Scientist: The target is a GCN5-like N-acetyltransferase: MIVIQSPRLQLSQFQMRDAQEVFGCITPAIARFMPWEPPSWSEYVTRCEKRVQAPEPNKFSFVVRRLDNRECLGMASLEDADSVSPVLGLWLKESAHGQGFGREVVAALVEWGHATLGKGSFIYPVAIQNIASRRIAENLHGEIIGNRTNPKYDSVVYRIPFYESPNSQFS

The starting antibody Fv, numbered sequentially along each chain, is: VH: QVQLKESGPGLVAPSQSLSITCTVSGFSLTDYVINWVRQPPEKGLEWLGMILPLGSQLYNSALKSRLSITKDNSKSQVFLKMNSLQTDDTARYYCAMDEDDRGLGYWGQGTLVTVSA VL: NIMMTQSPSSLAVSAGEKVTMSCKSSQSLLLISKGKNYLAWYQQKPGQSPKLLIYWASNRESGVPDRFTGSGSGTDFTLTINSVQTEDLAVYYCHQSLGEPTFGGGTKLEIK

Here is the predicted structure of the unmutated complex.
């Protein structure tokens, strides 16, 4: 089981025992900028079981938890891990916003993807109106490389490079 | 025709374990979720947990340290186990199925379990 | 967990009368993506298992008499029995399945 640790957070590979807490984090406000709609409990747990029992190749899904109290904050993902630039996904529950957690998650995923998968850059699609997520990408040296349109919202597509931290210990 | 039937021990001593079998017919356990619900005498209904088509289990968070749900697809049986019984675990225990995300449309008759010295 | 509150806890009426009972949830049961309220009503007659009456707030289960009507949306739901029959003596439970399943405390209906 893959575990990624950051200063305040732990990202661990999703398991069925996480389903209830993660489901409790989902709201319409969170889903507004995500490519999915909030499911019913029955739909959610059935989908989770299928994903756990038959995992998609090259996709990593992580539960985001606080280190200090184990509180579930949301989910993060890295998809298309066999591509030149894997695709990042992130959502955090509303009460976890505005505390720098989103940036910390993305930074930890980028570092892990570089160290473990050998990747030098990562794709981060963000709804145009999701200002907070856009700032995360920009603060991590992300550059806009295109746009995407989907039925729910329009996105800008960032490429976030691996950025070696001055205090990094990986070597 | 969908049917569910519970079979349990009747009387159990405190601190012991409970085992109940739900036998189903008219559908495959590989296609449907089975839920467990209990009802203490003269009280309301409490959801205990579920077992999913591929065998994953989810439990009522207040009780999950004491519960275990398993199944045998080839025998069409689902098993509920509960540890460390106390007198307030006295209840009628039901298995039930939600066919189409509507609610629990199919129920067994329930089996009464009395926890008494 | 989504808390479910039913009222009244009990009531007694004469056969032929109209009965209304309430179920309130601590958060909306409307799943916008499906356009459905994940609220069900059950009837439990003495000595029997619960029987599903109403699903998705207002749909009658097959075989349920048309005197039973479910209504409401969001957090406020009502079960109405338009002309109570003697066989309607039961406890009625609401139940939500939008999240981890929870039941209301029940409304006991007695016939005078």
């Amino acid at each position: 089981m893959i575990v990624i640790q950051s200063p305040r957070l732990q990202l661990s590979q999703f398991q069925m025992r996480d389903a209830q807490e993660v489901f409790g984090c989902i709201t319409p406000a969170i889903a507004r900028f995500m490519p999915w709609e909030p499911p019913s409990w029955s739909e959610y747990v059935t989908r989770c079981e299928k994903r756990v029992q038959a995992p998609e190749p090259n996709k990593f899904s992580f539960v985001v938890r606080r280190l200090d109290n184990r509180e579930c904050l949301g989910m993060a993902s890295l998809e298309d891990a066999d591509s030149v630039s894997p695709v990042l996904g992130l959502w955090l529950k509303e009460s976890a916003h505005g505390q720098g957690f989103g940036r910390e998650v993305v930074a930890a995923l980028v570092e892990w993807g570089h160290a473990t998968l050998g990747k030098g850059s990562f794709i981060y699609p963000v709804a145009i109106q999701n200002i907070a997520s856009r700032r995360i990408a920009e603060n991590l040296h992300g550059e806009i490389i295109g746009n995407r349109t989907n039925p729910k919202y329009d996105s800008v597509v960032y490429r976030i490079p691996f950025y070696e931290s001055p205090n990094s210990q990986f070597s | 025709q969908v049917q569910l039937k519970e079979s349990g021990p009747g009387l159990v001593a405190p601190s012991q374990s409970l085992s109940i079998t739900c036998t189903v017919s008219g559908f495959s356990l590989t296609d449907y979720v089975i839920n467990w619900v209990r009802q203490p005498p003269e009280k309301g209904l409490e959801w205990l947990g579920m077992i999913l088509p591929l065998g994953s289990q989810l439990y009522n968070s207040a009780l999950k340290s004491r519960l275990s749900i398993t199944k045998d697809n080839s025998k069409s049986q689902v098993f509920l186990k509960m540890n460390s019984l106390q007198t307030d675990d006295t209840a009628r225990y039901y298995c039930a199925m939600d066919e189409d995300d509507r609610g629990l449309g199919y129920w067994g008759q329930g089996t009464l379990v009395t926890v008494s010295a | 967990n989504i808390m479910m509150t039913q009222s009244p806890s009990s009531l007694a009426v004469s056969a032929g009368e109209k009965v209304t009972m309430s179920c309130k949830s601590s958060q909306s049961l409307l799943l916008i993506s499906k356009g459905k309220n994940y609220l069900a009503w059950y009837q439990q007659k003495p000595g029997q298992s619960p029987k599903l009456l109403i699903y998705w707030a207002s749909n009658r289960e097959s075989g349920v008499p048309d005197r039973f009507t479910g209504s409401g949306s969001g957090t406020d739901f009502t079960l109405t029995i338009n002309s109570v029959q003697t066989e309607d003596l039961a406890v009625y439970y609401c139940h939500q399945s939008l999240g981890e399943p929870t039941f209301g405390g029940g409304t006991k209906l007695e016939i005078k």

Colleague: Every structure and effect on binding described here comes from computation rather than experiment.

Scientist: The antibody's H:L52 rests against the target's V45 and E49. Does H:L52→F build on or undermine what the parent sequence does well?

Colleague: It undermines predicted binding severely. Phenylalanine keeps V45 but trades E49 for S42, while H:S56 loses target M16 and L:L31 loses target P38 and S40. The ring may be too bulky to sit against this helix without shifting the antibody.

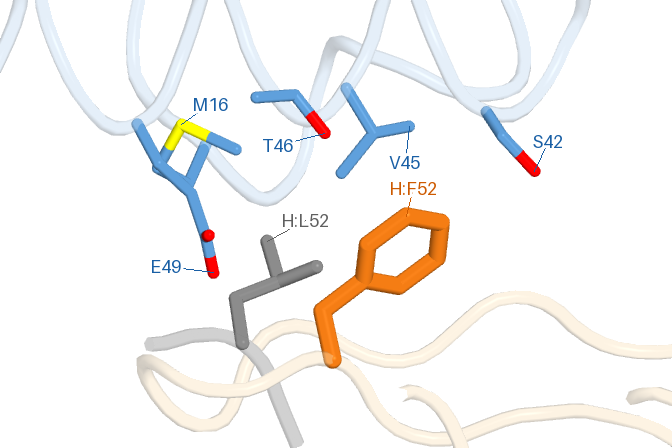
H:L52→F is shown with the old side chain gray, the new one orange, and target residues including S42, V45 and E49 blue. Throughout, dashed lines are the polar contacts of just the one model drawn; the discussion ignores those that don't recur across predictions.

Scientist: H:D101 hydrogen-bonds to target S40. Would H:D101→E be expected to raise or lower binding?

Colleague: Raise it, most likely, so it joins the parent sequence. Glutamate keeps the bond and reaches target S42. Its extra length seems to outweigh approaching the negatively charged E43 and losing the contact between L:L31 and target P38.

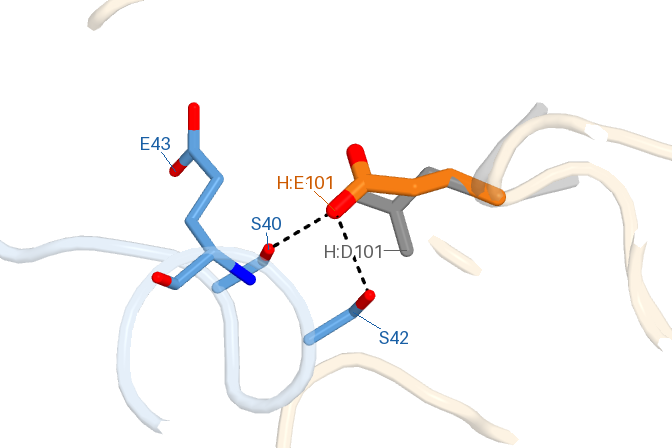
H:D101→E is shown with target S40, S42 and E43.

Scientist: L:L31 touches target P39 and S40, L:Y38 touches S40, and L:G99 grazes F23 and W41. Would skipping L:L31→N + L:Y38→P + L:G99→L mean missing a better binder?

Colleague: No, predicted binding falls sharply. This mutant cannot be placed reliably on the target, so contacts offer no explanation, and no single substitution can be blamed.

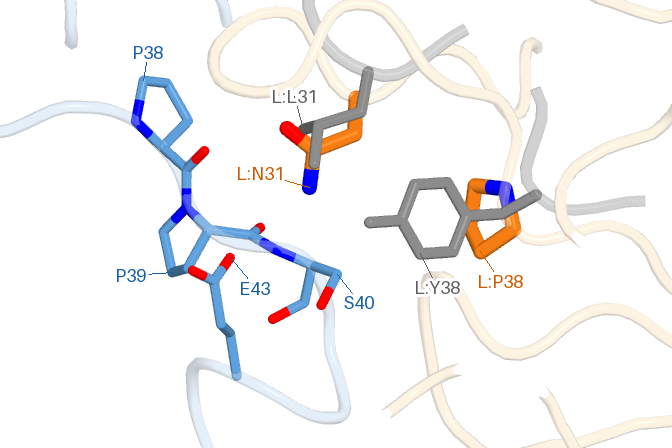
L:L31→N and L:Y38→P are shown with target P38, P39, S40 and E43.

Scientist: L:E100 hydrogen-bonds to target Q20. How does L:E100→P fare against the parent sequence?

Colleague: It fares better in the predictions and is carried forward. Proline lies against target Q20, F23 and W41. A nonpolar ring probably suits this aromatic patch, enough to offset losing glutamate's bond, the H:Y59 backbone bond to Q20, and the L:P101 contact with W41.

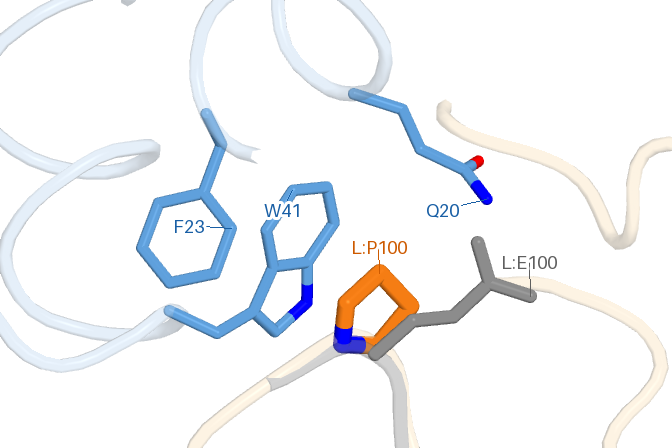
L:E100→P is shown with target Q20, F23 and W41.

Scientist: L:G35 has no lasting contact with the target. Would the L:G35→Q mutant bind any differently?

Colleague: Essentially no differently, as modelled, so glycine stays. Glutamine finds no consistent partner either, which probably explains the indifference.

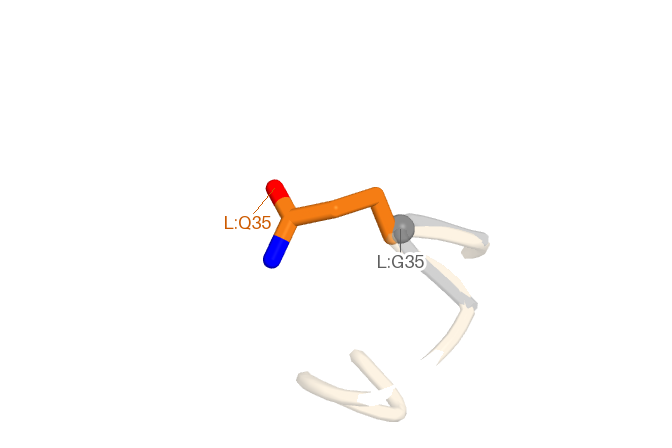
L:G35→Q is shown with no target residue near enough to draw.

Scientist: H:L54 touches target E49 and Q53, with a backbone hydrogen bond to E49. H:L58 meets M16, W41 and V45, while H:L104 makes no regular contact. What is the expected outcome of H:L54→Y + H:L58→F + H:L104→F?

Colleague: Probably improved binding, and all three enter the parent sequence. H:Y54 keeps leucine's contacts, H:F58 adds target A19, and H:F104 remains unengaged. Meanwhile H:E101 is no longer close to E43, and L:P100 loses Q20 and F23. Fuller hydrophobic packing by H:F58 is a plausible reason, but the gain belongs to the combination.

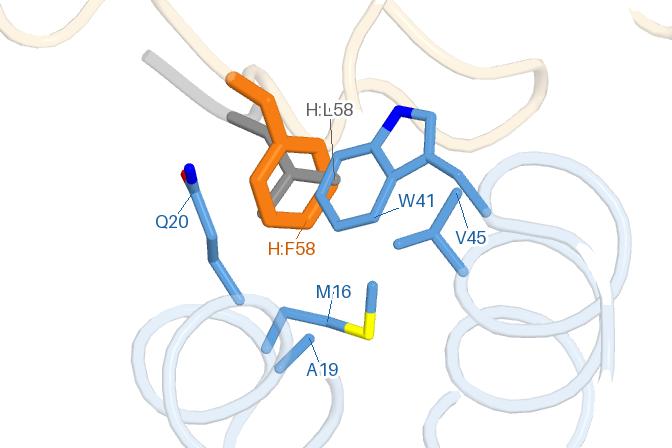
H:L58→F is shown with target M16, A19, Q20, W41 and V45.

Scientist: L:G99 only brushes target F23 and W41. Does L:G99→S strengthen or undermine the parent sequence?

Colleague: Its predicted binding keeps pace, and glycine is retained. Serine skims the same residues, apparently fitting without adding anything useful.

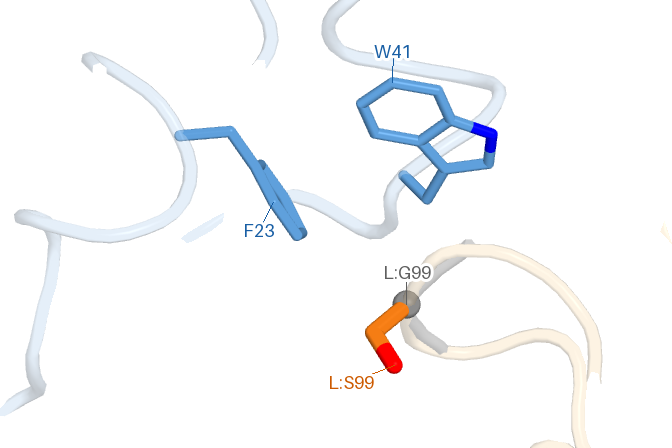
L:G99→S is shown with target F23 and W41.

Scientist: H:F58 nestles among target M16, A19, W41 and V45. Would H:F58→W be expected to raise or lower binding?

Colleague: Lower it, most likely by a lot. Tryptophan keeps those partners and adds Q20, but H:S56 loses M16 and H:E101 nears E43 again. L:L31 and L:S33 also pick up target P38. Such scattered changes suggest that the larger ring nudges the whole interface into a poorer fit.

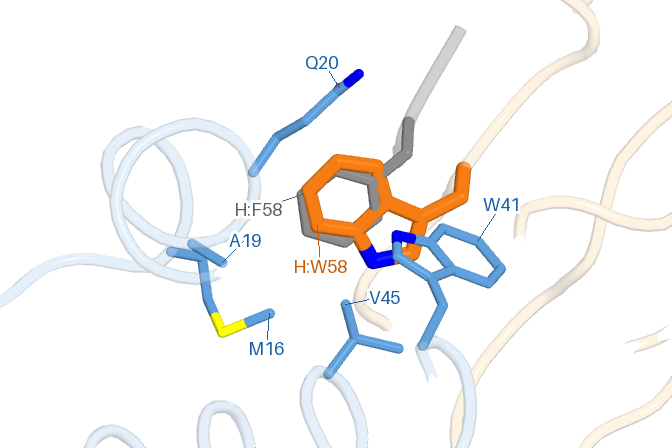
H:F58→W is shown with target M16, A19, Q20, W41 and V45.

Scientist: H:L52 still lies against target V45 and E49. If I drop H:L52→H from the panel, do I miss a better binder?

Colleague: No, computed binding declines steeply. Histidine keeps both contacts and hydrogen-bonds to target T46, but the backbones of H:Y54 and H:G55 lose their bonds to E49. As with phenylalanine, a flat ring seems to disturb the seating that leucine allows.

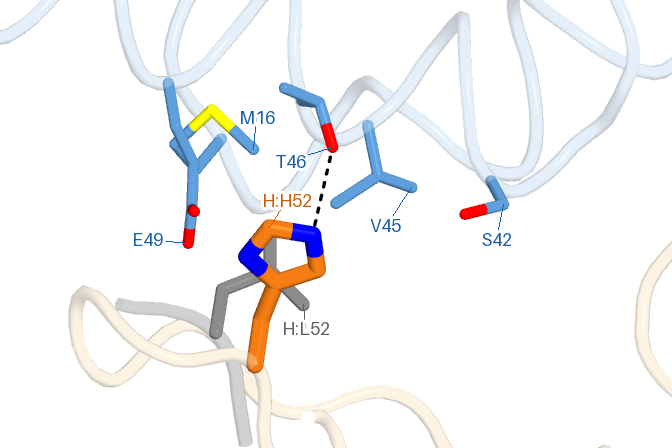
H:L52→H is shown with target V45, T46 and E49.

Scientist: H:F58 occupies the hydrophobic patch around target M16, H:E101 bonds to S40, and L:P100 touches W41. How does H:F58→Y + H:E101→Q + L:P100→V fare?

Colleague: Far worse than the parent sequence, by prediction. Tyrosine bonds to the M16 backbone but loses A19, glutamine keeps S40 and touches E43, and valine keeps W41. L:S33 gains a bond to the target's P38 backbone. Burying a hydroxyl or giving up proline's rigidity could be costly, but this mutant cannot separate the causes.

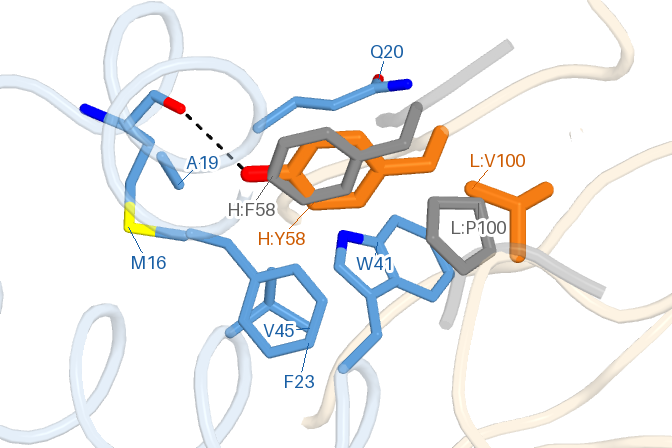
H:F58→Y and L:P100→V are shown with target M16, A19, F23 and W41.

Scientist: H:Y59 now makes only glancing contact with target Q20. Would H:Y59→S change binding?

Colleague: Essentially no change is predicted, so tyrosine stays. Serine is just as marginal, although L:P100 regains Q20 and F23. The ring at H:59 appears to contribute little.

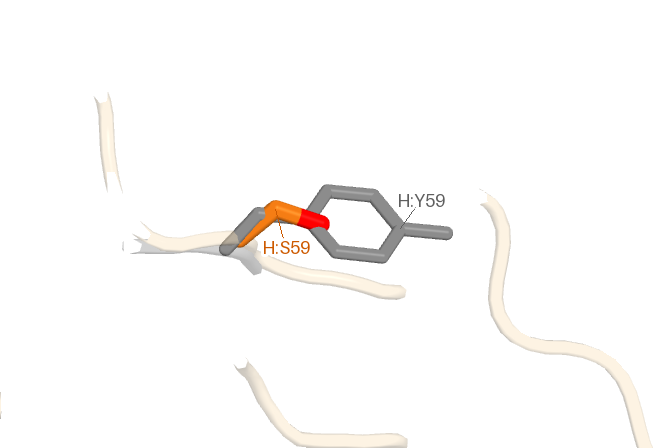
H:Y59→S is shown with no target residue close enough to include.

Scientist: L:Y38 leans on target S40. What is the expected outcome of L:Y38→R?

Colleague: Probably unchanged binding, and the parent sequence stands. Arginine hydrogen-bonds to S40, H:E101 gains a bond to target S42, and L:I32 reaches target P28. The new bonds may only repay the cost of taking polar groups out of water.

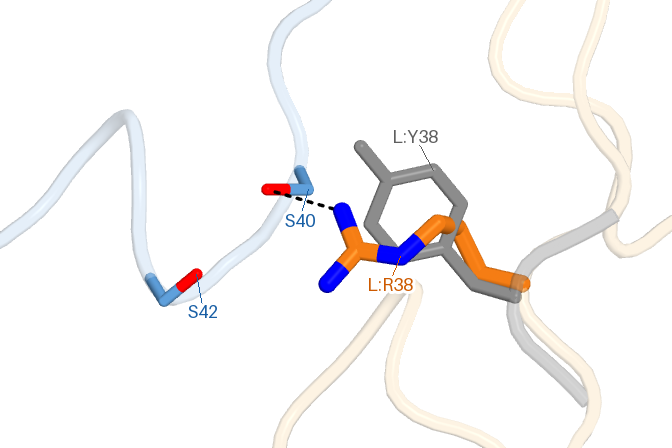
L:Y38→R is shown with target S40 and S42.

Scientist: H:Y54 lies along target E49 and Q53, its backbone bonded to E49. Does H:Y54→N build on or undermine that arrangement?

Colleague: It greatly undermines modelled binding. Asparagine keeps those contacts and adds a side-chain bond to E49, but H:G55 and H:S56 lose their backbone bonds to it, and H:S56 its packing there. The new bond may compete with the loop's hold on that carboxylate.

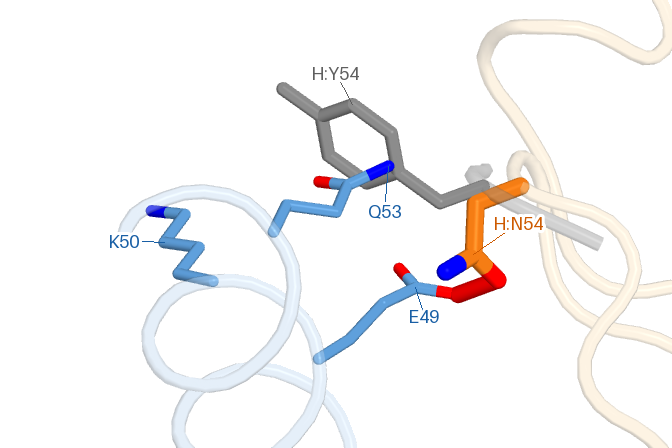
H:Y54→N is shown with target E49, K50 and Q53.

Scientist: L:S33 touches target E37. Would L:S33→D be expected to raise or lower binding?

Colleague: Neither; predicted binding stays about level, so serine remains. Aspartate still touches E37 despite their like charges, perhaps because water screens the repulsion.

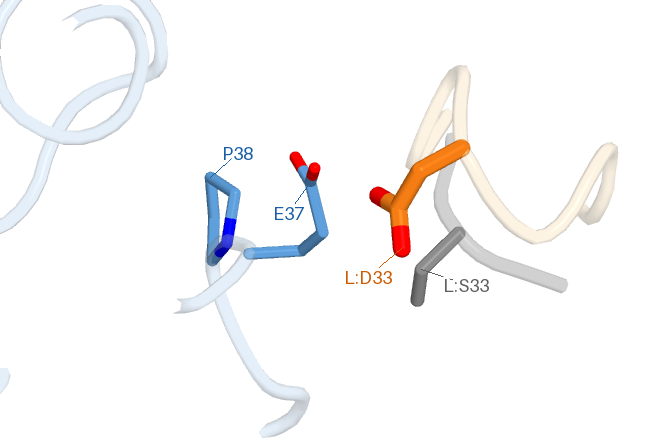
L:S33→D is shown with target E37 and P38.

Scientist: Which design comes out best overall?

Colleague: The one carrying H:L54→Y + H:L58→F + H:D101→E + H:L104→F + L:E100→P. Its interface is modelled confidently, and it is predicted to bind far better than the start: VH: QVQLKESGPGLVAPSQSLSITCTVSGFSLTDYVINWVRQPPEKGLEWLGMILPYGSQFYNSALKSRLSITKDNSKSQVFLKMNSLQTDDTARYYCAMDEDERGFGYWGQGTLVTVSA VL: NIMMTQSPSSLAVSAGEKVTMSCKSSQSLLLISKGKNYLAWYQQKPGQSPKLLIYWASNRESGVPDRFTGSGSGTDFTLTINSVQTEDLAVYYCHQSLGPPTFGGGTKLEIK

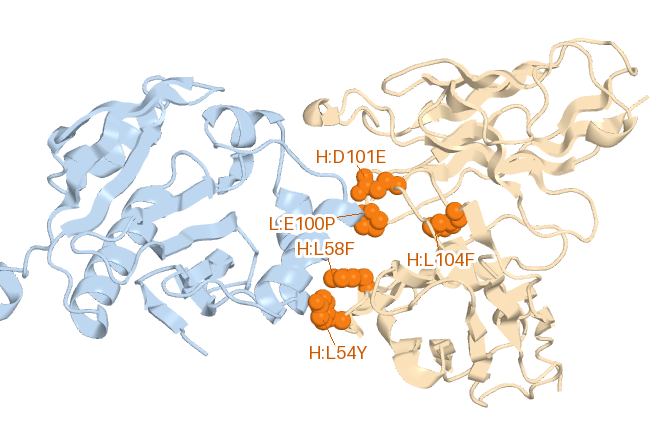
The final complex is shown with the target pale blue, the antibody pale orange, and side chains that differ from the start as orange spheres.

Scientist: What does this target want from a binder?

Colleague: The predictions favor a CDR-H2 loop that holds target E49 through the backbones of H:Y54, H:G55 and H:S56, helped by the serine hydroxyl. Beside it they favor closely fitted nonpolar side chains: leucine at H:52 against V45, and proline at L:100 against W41, which also contacts H:M50 and bonds backbone to backbone with L:L98. Phenylalanine at H:58 fits among M16, A19, W41 and V45, though its benefit is seen only together with H:Y54 and H:F104. At target S40, glutamate is preferred to aspartate at H:101, with L:L31 and L:Y38 packing alongside.

They disfavor phenylalanine or histidine at H:52, tryptophan at H:58 and asparagine at H:54, as well as the combinations containing L:Y38→P or H:F58→Y. Above all, they weigh against adding a hydrogen bond at the expense of the backbone network around E49.